The target is a restriction endonuclease domain-containing protein from Acidobacteriota, possibly just one domain of it: MKKFEEVLALYRRHGWQLARVLMSEESRGGLPQSVGVGADLFGDVPVNESVVDAMWFRREAQEGREAWELRLVGDPPFALLEVFEPDEAEEDREDVRREMEARLRERAAPPA

The starting binder is a 113-residue nanobody: QVQLQESGGGLVQAGGSLRLSCAASGNISSIREIGWYRQAPGKEREFVAAIYNNGVIFYADSVKGRFTISRDNAKNTVYLQMNSLKPEDTAVYYCASGLTDYWGQGTQVTVSS

Computed backbone of the complex, before any changes:
């Protein structure tokens, strides 16, 4: 949770808005259920189970474009960026975001 | 480590122009993007513009059409060209690397009416 807080604070300082959280079972299972983990830090943002700890951020860009960045929660810093045009269908955007998550998982996977 | 140093700030009349520079040194291969931010007295710091290594450029709506961000790779320098300046553009301008959270010390821009 501390690393999630640090990443969130960093991105907010740079004008990004938290959109989604990906949380591993290990990160989630290491916290007491009675503490109310995630709710105070992430507000109403969706928290989904994943094999990696990561956060999605979004920011408006010029001419109706929208930037989405997927940041690995960990060291060393790593992130993937995609910019969507205003006329792209949401299904197509979600396909791209799914591909970005797959790329992040490959980066974070243990060596074979 | 990366060091970022802003320059080019100053006093200018409304409608005028200024160009800010952000010189990067140190382990610059670790920089994915350079952004410009500004903070007026008593206000929160706000995003102005950013340029990524892949050429993607972002502007805040408040500066779109007036400000232009660019990069000179030979000098490891990012520029912010500010045209049609307004008194509300008065602020300390910072450059920063978002992924690694390196910040310059800031340069003052003052736009008089």
């Amino acid at each position: 949770m501390k690393k999630f807080e640090e990443v969130l604070a960093l991105y907010r300082r740079h004008g990004w808005q938290l959109a989604r959280v990906l949380m591993s079972e290990e990160s989630r299972g290491g916290l007491p259920q009675s503490v109310g983990v995630g709710a105070d830090l992430f507000g109403d943002v969706p928290v989904n189970e994943s094999v990696v700890d990561a956060m999605w951020f979004r920011r408006e860009a010029q001419e109706g474009r929208e930037a989405w960045e997927l940041r690995l929660v960990g060291d060393p810093p790593f992130a993937l960026l995609e910019v969507f045009e205003p006329d792209e269908a949401e299904e197509d955007r979600e396909d791209v975001r799914r591909e970005m998550e797959a790329r992040l998982r490959e980066r974070a996977a243990p060596p074979a | 480590q990366v060091q970022l140093q802003e320059s080019g700030g100053g006093l200018v009349q409304a409608g005028g122009s200024l160009r800010l520079s952000c010189a990067a040194s140190g382990n610059i291969s670790s920089i994915r993007e350079i952004g410009w931010y500004r903070q007026a007295p008593g206000k929160e710091r706000e995003f102005v513009a950013a340029i990524y290594n892949n050429g993607v450029i972002f502007y805040a709506d408040s500066v779109k059409g007036r400000f232009t961000i660019s990069r000179d790779n030979a000098k490891n320098t990012v520029y912010l060209q500010m045209n049609s300046l307004k008194p509300e553009d008065t602020a300390v301008y910072y450059c920063a690397s978002g992924l690694t959270d390196y910040w310059g010390q800031g340069t003052q821009v003052t736009v008089s009416s």

The target's site combines a helical patch (Leu10, Tyr11, Arg13, His14), a face of strands (including Arg59, Ala61, Gln62, Ala67, Glu69, Arg71, Phe78 to Leu81 and Val83) and the loop residues Trp16, Glu63 and Pro77. Numbering is sequential along each chain and follows no antibody scheme. All structures here, and all judgments of whether binding rises, falls or holds, are computed rather than measured.

At the outset, the binder's Arg32 in CDR1 forms a salt bridge with target Glu69, while Tyr52, Val56 and Phe58 in CDR2 cover the strands. In CDR3, Leu99 lies against target Arg71 and Pro77, and Asp101 pairs with Arg13. Framework residues Tyr37 and Trp103 meet target His14. Every mutation below is in the binder, and each candidate is compared with the current lead, initially this design.

## Candidate 1: position 98

G98L brings a predicted gain. Gly98 in CDR3 only grazes target Leu10 and His14, whereas leucine rests against both and against Tyr11. Binder Leu99 also picks up target Phe78, although Tyr37 and Asp101 each give up a hydrogen bond to His14. Filling a largely nonpolar space beside the helix appears to outweigh those losses. This becomes the current lead.

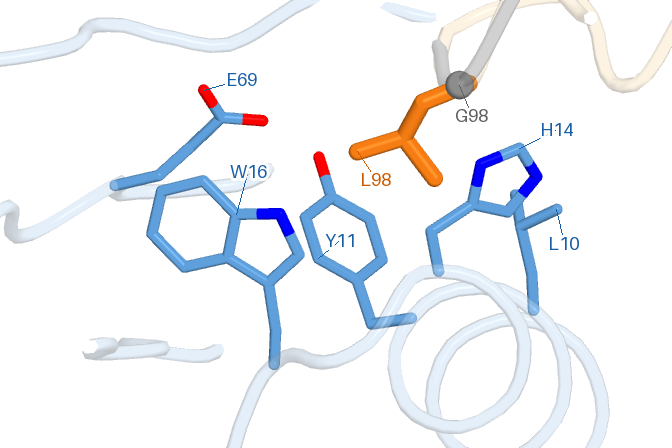
G98L beside target Leu10, Tyr11 and His14, with the old side chain gray, the new one orange and target residues blue. Throughout, dashed lines are the polar contacts of just the one model drawn; the text counts only contacts that most of the models share.

## Candidate 2: positions 32, 57 and 99

R32L+I57T+L99P is predicted to boost binding. Leu32 trades the salt bridge for packing against target Glu69, Ala79 and Leu81. Thr57 in CDR2 hydrogen-bonds through its backbone to target Arg65, where isoleucine had no steady partner. Pro99 keeps target Pro77 and Phe78, adds Arg71 and Ala79, and makes a backbone hydrogen bond to Arg71. Broader packing may offset the new proximity of binder Glu33 to the like-charged target Glu69. All three mutations enter the current lead.

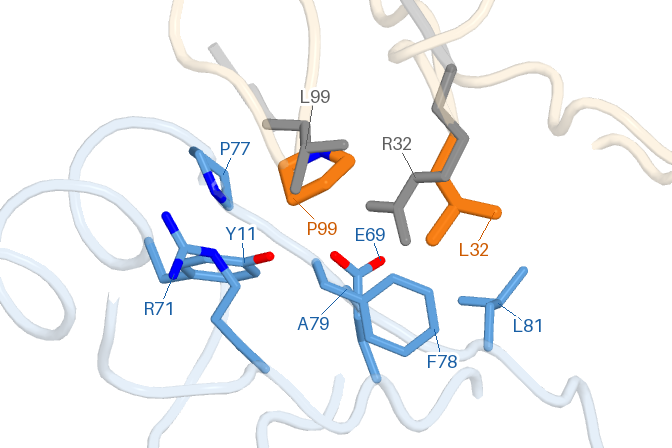
L99P and R32L with target Glu69, Arg71, Pro77, Phe78, Ala79 and Leu81.

## Candidate 3: positions 32, 99 and 101

L32D+P99Y+D101E gives a large predicted loss. Asp32 has no stable contact, perhaps because an acid is unwelcome near target Glu69. Of proline's partners, Tyr99 retains only Pro77. Glu101 keeps aspartate's charge but loses its contacts with target Leu10, Arg13 and His14, so a conservative substitution need not preserve a salt bridge.

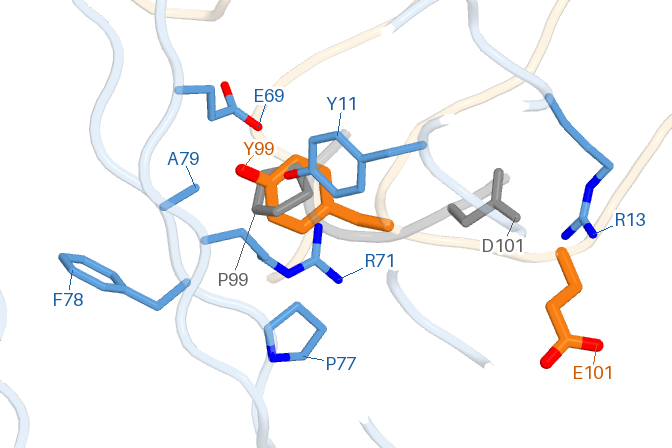
P99Y and D101E near target Arg13, Arg71, Pro77 and Phe78.

## Candidate 4: positions 32, 52 and 97

L32A+Y52M+S97T comes out far behind in the prediction. Ala32 loses leucine's packing, probably being too short to reach the strands. Met52 keeps tyrosine's contact with target Leu81 and adds Trp16, while Thr97 in CDR3 gains a backbone hydrogen bond to His14, which serine only brushed. These additions apparently cannot compensate, especially as the binder also releases target Arg65 and Glu66.

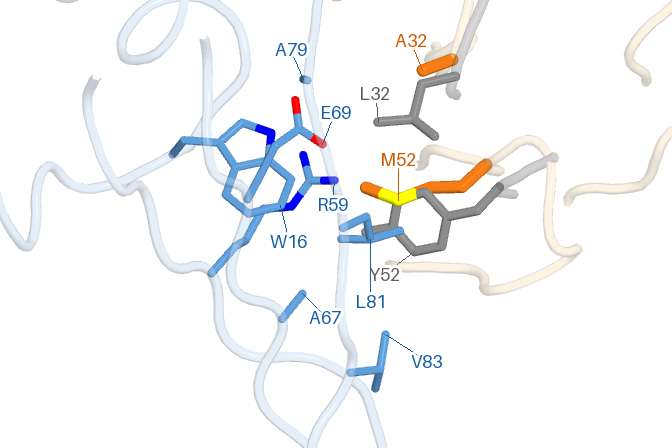
Y52M and L32A with target Trp16, Glu69, Ala79 and Leu81.

## Candidate 5: positions 32, 98 and 100

L32K+L98P+T100Y is predicted to be severely damaging. The complex cannot be modelled reliably, so its contacts offer no explanation. The mutations remove the leucines that meet the target's strands and helix, and put a bulky ring where Thr100 in CDR3 only skimmed target Pro77.

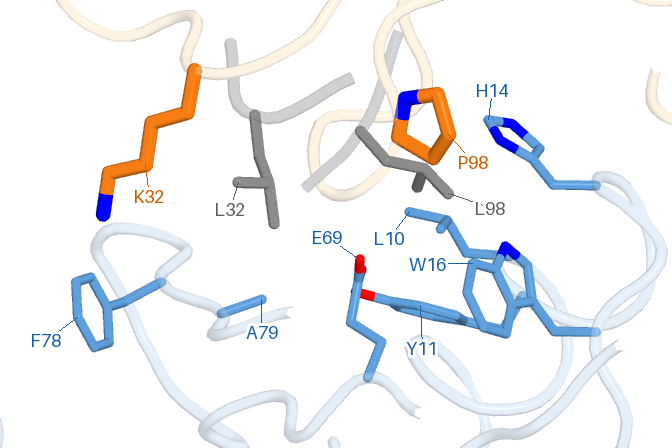
L32K and L98P near target Leu10, Tyr11, His14, Glu69 and Ala79.

## Candidate 6: positions 52, 97 and 99

Y52N+S97T+P99K is computed to be strongly unfavorable, and the binder's placement is uncertain. Asparagine offers less nonpolar surface to target Leu81 than tyrosine does. Lysine at 99 would bring a positive charge near target Arg71. Both are plausible costs, but neither is isolated.

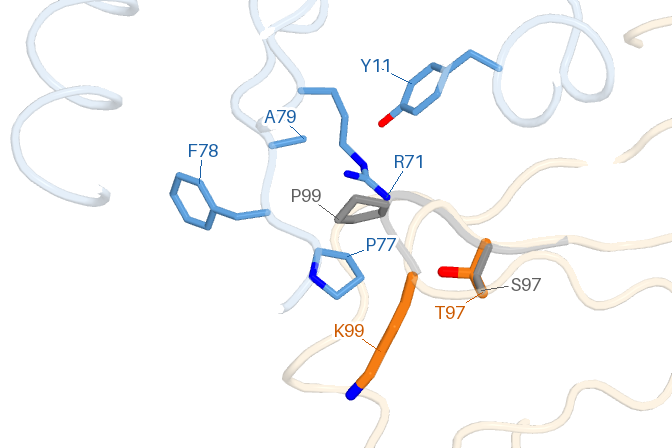
P99K and S97T, laid onto the earlier design's pose, near target Arg71, Pro77 and Phe78.

## Candidate 7: position 33

E33I is predicted to diminish binding. It removes the CDR1 acid beside target Glu69, and the isoleucine gains contact with Trp16. Yet binder Leu32, Thr57 and Phe58 lose their contacts with target Glu69, Arg65 and Glu66, respectively. Relieving an apparent repulsion may cost more than it saves if the surrounding interface shifts.

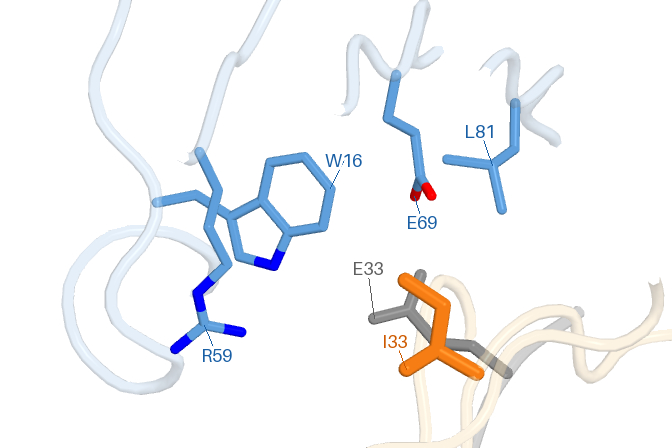
E33I with target Trp16, Arg59, Glu69 and Leu81.

## Candidate 8: positions 50, 52 and 98

For A50T+Y52Q+L98T, the predicted loss is large. Thr50 in CDR2 hydrogen-bonds to target Arg59, which alanine hardly reached, and Gln52 still lies against Leu81. Thr98, however, keeps only His14 and lets go of Leu10 and Tyr11. Given candidate 1, the smaller, more polar side chain at 98 is a likely contributor.

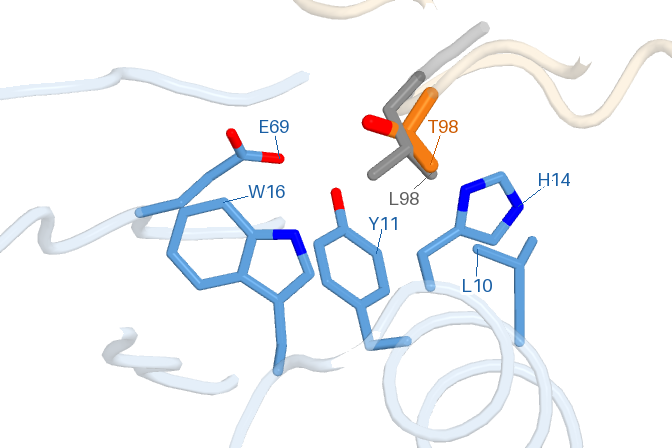
L98T beside target Leu10, Tyr11 and His14.

## Candidate 9: positions 32, 98 and 99

L32Y+L98G+P99L falls far behind in the prediction. Tyr32 looks well connected, touching target Ala79 and hydrogen-bonding to Glu69 and the Leu81 backbone. But Gly98 vacates the space by the helix, and Leu99 loses target Ala79 while keeping the bond to Arg71. These two reversions may mask any benefit from tyrosine.

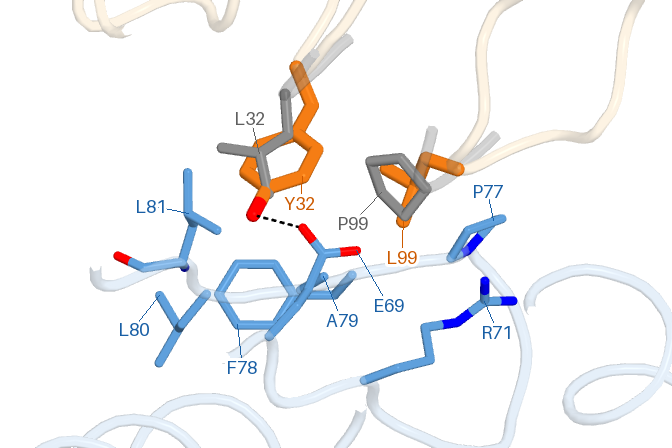
P99L and L32Y with target Glu69, Arg71, Pro77, Ala79 and Leu81.

## Candidate 10: positions 52, 98 and 99

Y52L+L98F+P99L is predicted to diminish binding sharply, and no dependable arrangement of the complex emerges. All three replacements are hydrophobic, so nonpolar character alone seems insufficient. Phenylalanine may be too bulky between target Leu10, Tyr11 and His14, though this combination cannot establish that.

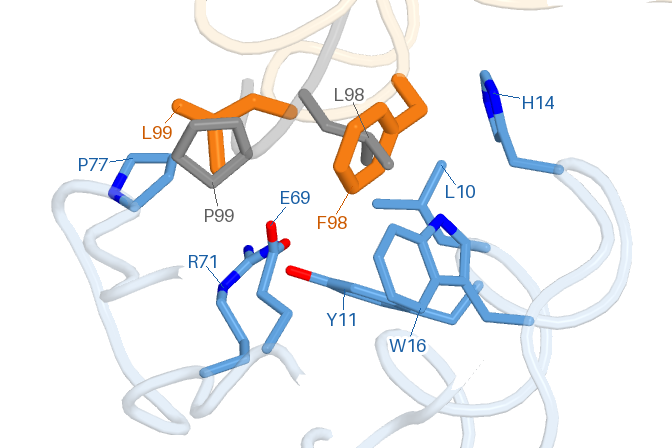
P99L and L98F near target Leu10, Tyr11, His14, Arg71 and Pro77.

## Candidate 11: positions 59, 99 and 101

Y59Q+P99Y+D101Y is computed to be highly unfavorable, with no trustworthy binding geometry. Tyr59 in CDR2 has only slight contact with target Ala61 in the current lead, so suspicion falls more on CDR3. There, large rings replace both the compact proline and the acid that pairs with target Arg13.

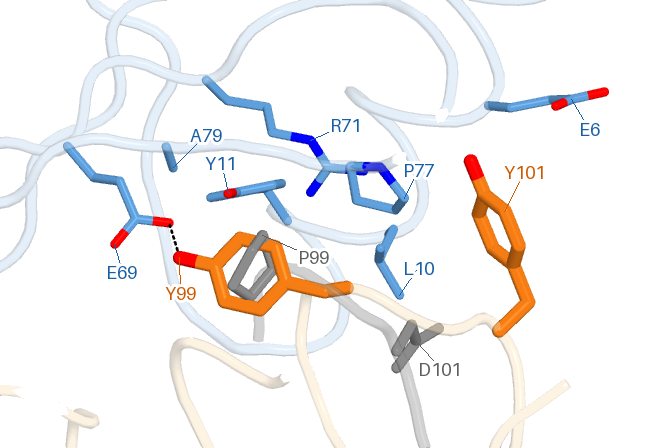
P99Y and D101Y near target Leu10, Tyr11, Arg71 and Pro77.

## Candidate 12: positions 57, 98 and 101

A large predicted loss follows T57P+L98R+D101Q, and the binder's position is unresolved. Arginine puts a charge into leucine's largely nonpolar niche, while glutamine cannot form a salt bridge with target Arg13. Proline may also distort the backbone that bonded to target Arg65.

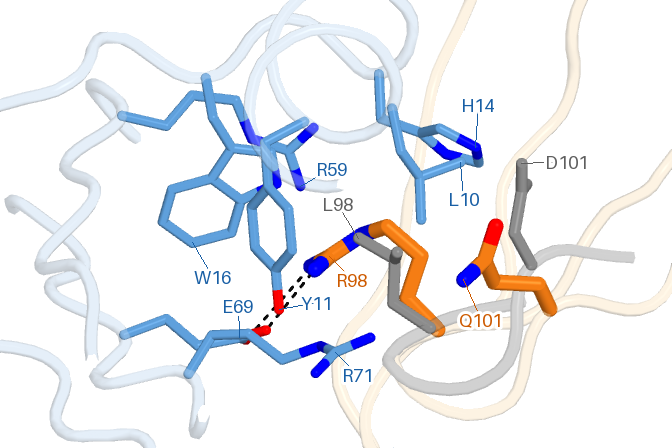
L98R and D101Q near target Leu10, Tyr11 and His14.

## Candidate 13: positions 32, 58 and 101

L32D+F58M+D101Y is predicted to be very damaging, again without a reliable model of the complex. Flexible methionine replaces a ring that spans target Arg59, Ala61, Arg65, Glu66, Ala67 and Val83. The other two mutations already appeared in candidates with large predicted losses, so methionine cannot be singled out.

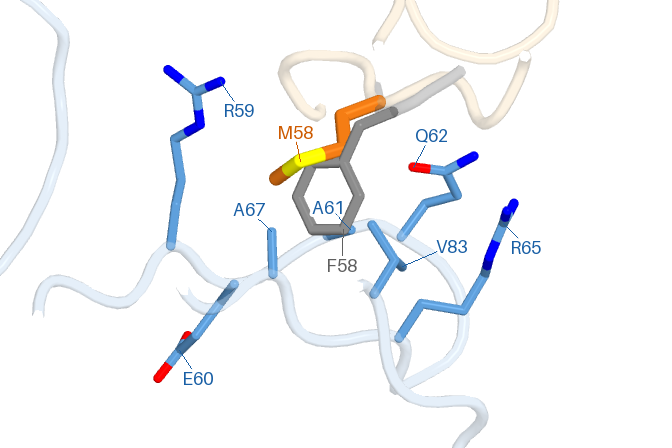
F58M with target Arg59, Ala61, Arg65, Ala67 and Val83.

## Candidate 14: position 99

P99L comes out behind in the prediction. Leucine still contacts target Arg71, Pro77 and Phe78, but loses Ala79 and the backbone hydrogen bond to Arg71. Binder Tyr52 gains a hydrogen bond to target Glu69, while Leu32 loses that residue and Thr57 loses Arg65. Leucine kept the Arg71 bond in candidate 9, so proline's more consistent advantage seems to be a compact fit that reaches Ala79.

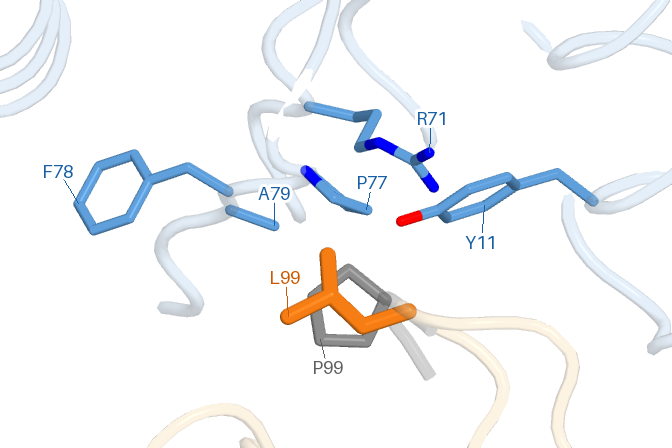
P99L with target Arg71, Pro77, Phe78 and Ala79.

## Candidate 15: positions 32, 50 and 58

L32R+A50L+F58L is predicted to be advantageous. Arginine returns to 32 in a new role: it gives up leucine's packing, lies against target Phe78 and hydrogen-bonds to the Ala79 backbone. Leu50 lightly touches target Trp16, Arg59 and Leu81. Leu58 covers less than phenylalanine but keeps Ala61, Ala67 and Val83.

Although Thr57 loses its bond to target Arg65, binder Tyr52 now hydrogen-bonds to the Ala79 and Leu81 backbone, and Tyr59 pairs backbone to backbone with Gln62. The mutations may together seat the binder better along the strands, and all three enter the current lead.

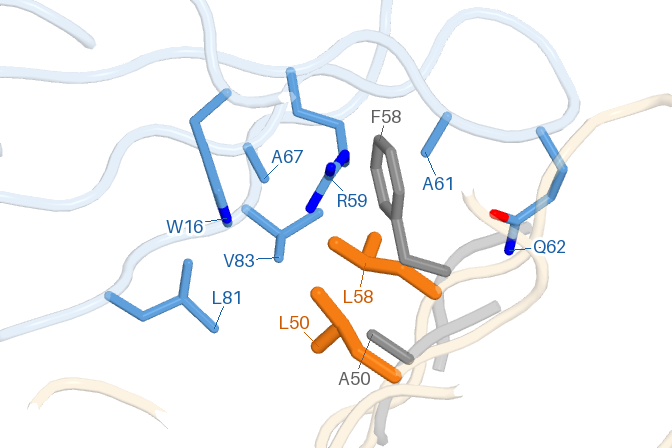
F58L and A50L with target Trp16, Arg59, Ala61, Ala67, Leu81 and Val83.

## Candidate 16: positions 50, 98 and 99

L50I+L98P+P99V produces a large predicted loss, leaving the binding geometry in doubt. Isoleucine alters a residue with only light contacts. Moving proline from 99 to 98 seems the likelier problem, since it removes the leucine against the target's helix and the ring beside Arg71.

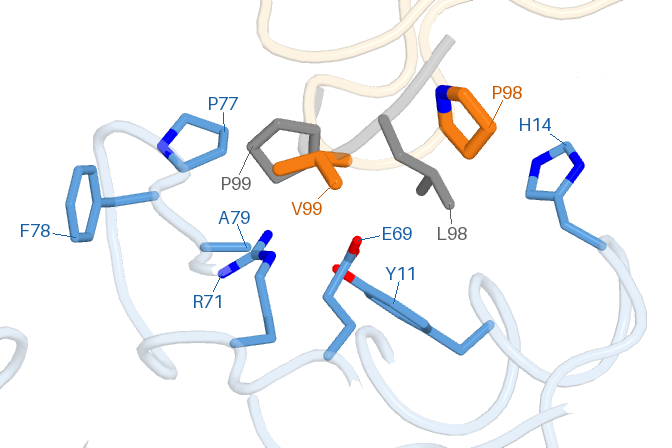
P99V and L98P near target Tyr11, His14, Arg71, Pro77 and Phe78.

## What this target favors

Candidate 15 is the best design, predicted to bind far better than the start and with a confidently modelled interface. It carries A50L+I57T+F58L+G98L+L99P, with Arg32 restored: QVQLQESGGGLVQAGGSLRLSCAASGNISSIREIGWYRQAPGKEREFVALIYNNGVTLYADSVKGRFTISRDNAKNTVYLQMNSLKPEDTAVYYCASLPTDYWGQGTQVTVSS

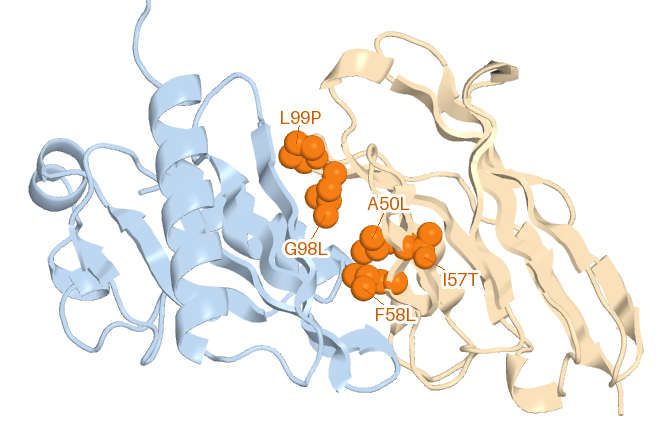
The final complex, with the target pale blue, the binder pale orange and side chains that differ from the start as orange spheres.

The predictions favor leucine at binder position 98 against target Leu10, Tyr11 and His14, and proline at 99 against Arg71 and Pro77 to Ala79. Single mutations support both choices. They also favor keeping Asp101 opposite target Arg13, though it was changed only in combinations. Binder Tyr37 and Trp103 complete the contact around His14.

Along the strands, the favored design places nonpolar Leu58 over target Ala61, Ala67 and Val83, and uses Arg32, Tyr52 and Tyr59 to hydrogen-bond to the target's backbone. Leucine also serves at 32, whereas alanine and aspartate lose contact there.

The predictions argue against glycine at 98, leucine at 99, and exchanging Glu33 for isoleucine to relieve its apparent repulsion. With less certainty, since these changes came in groups, they also disfavor polar, charged, aromatic or proline residues at 98, large or charged residues at 99, and replacing Tyr52 or Asp101.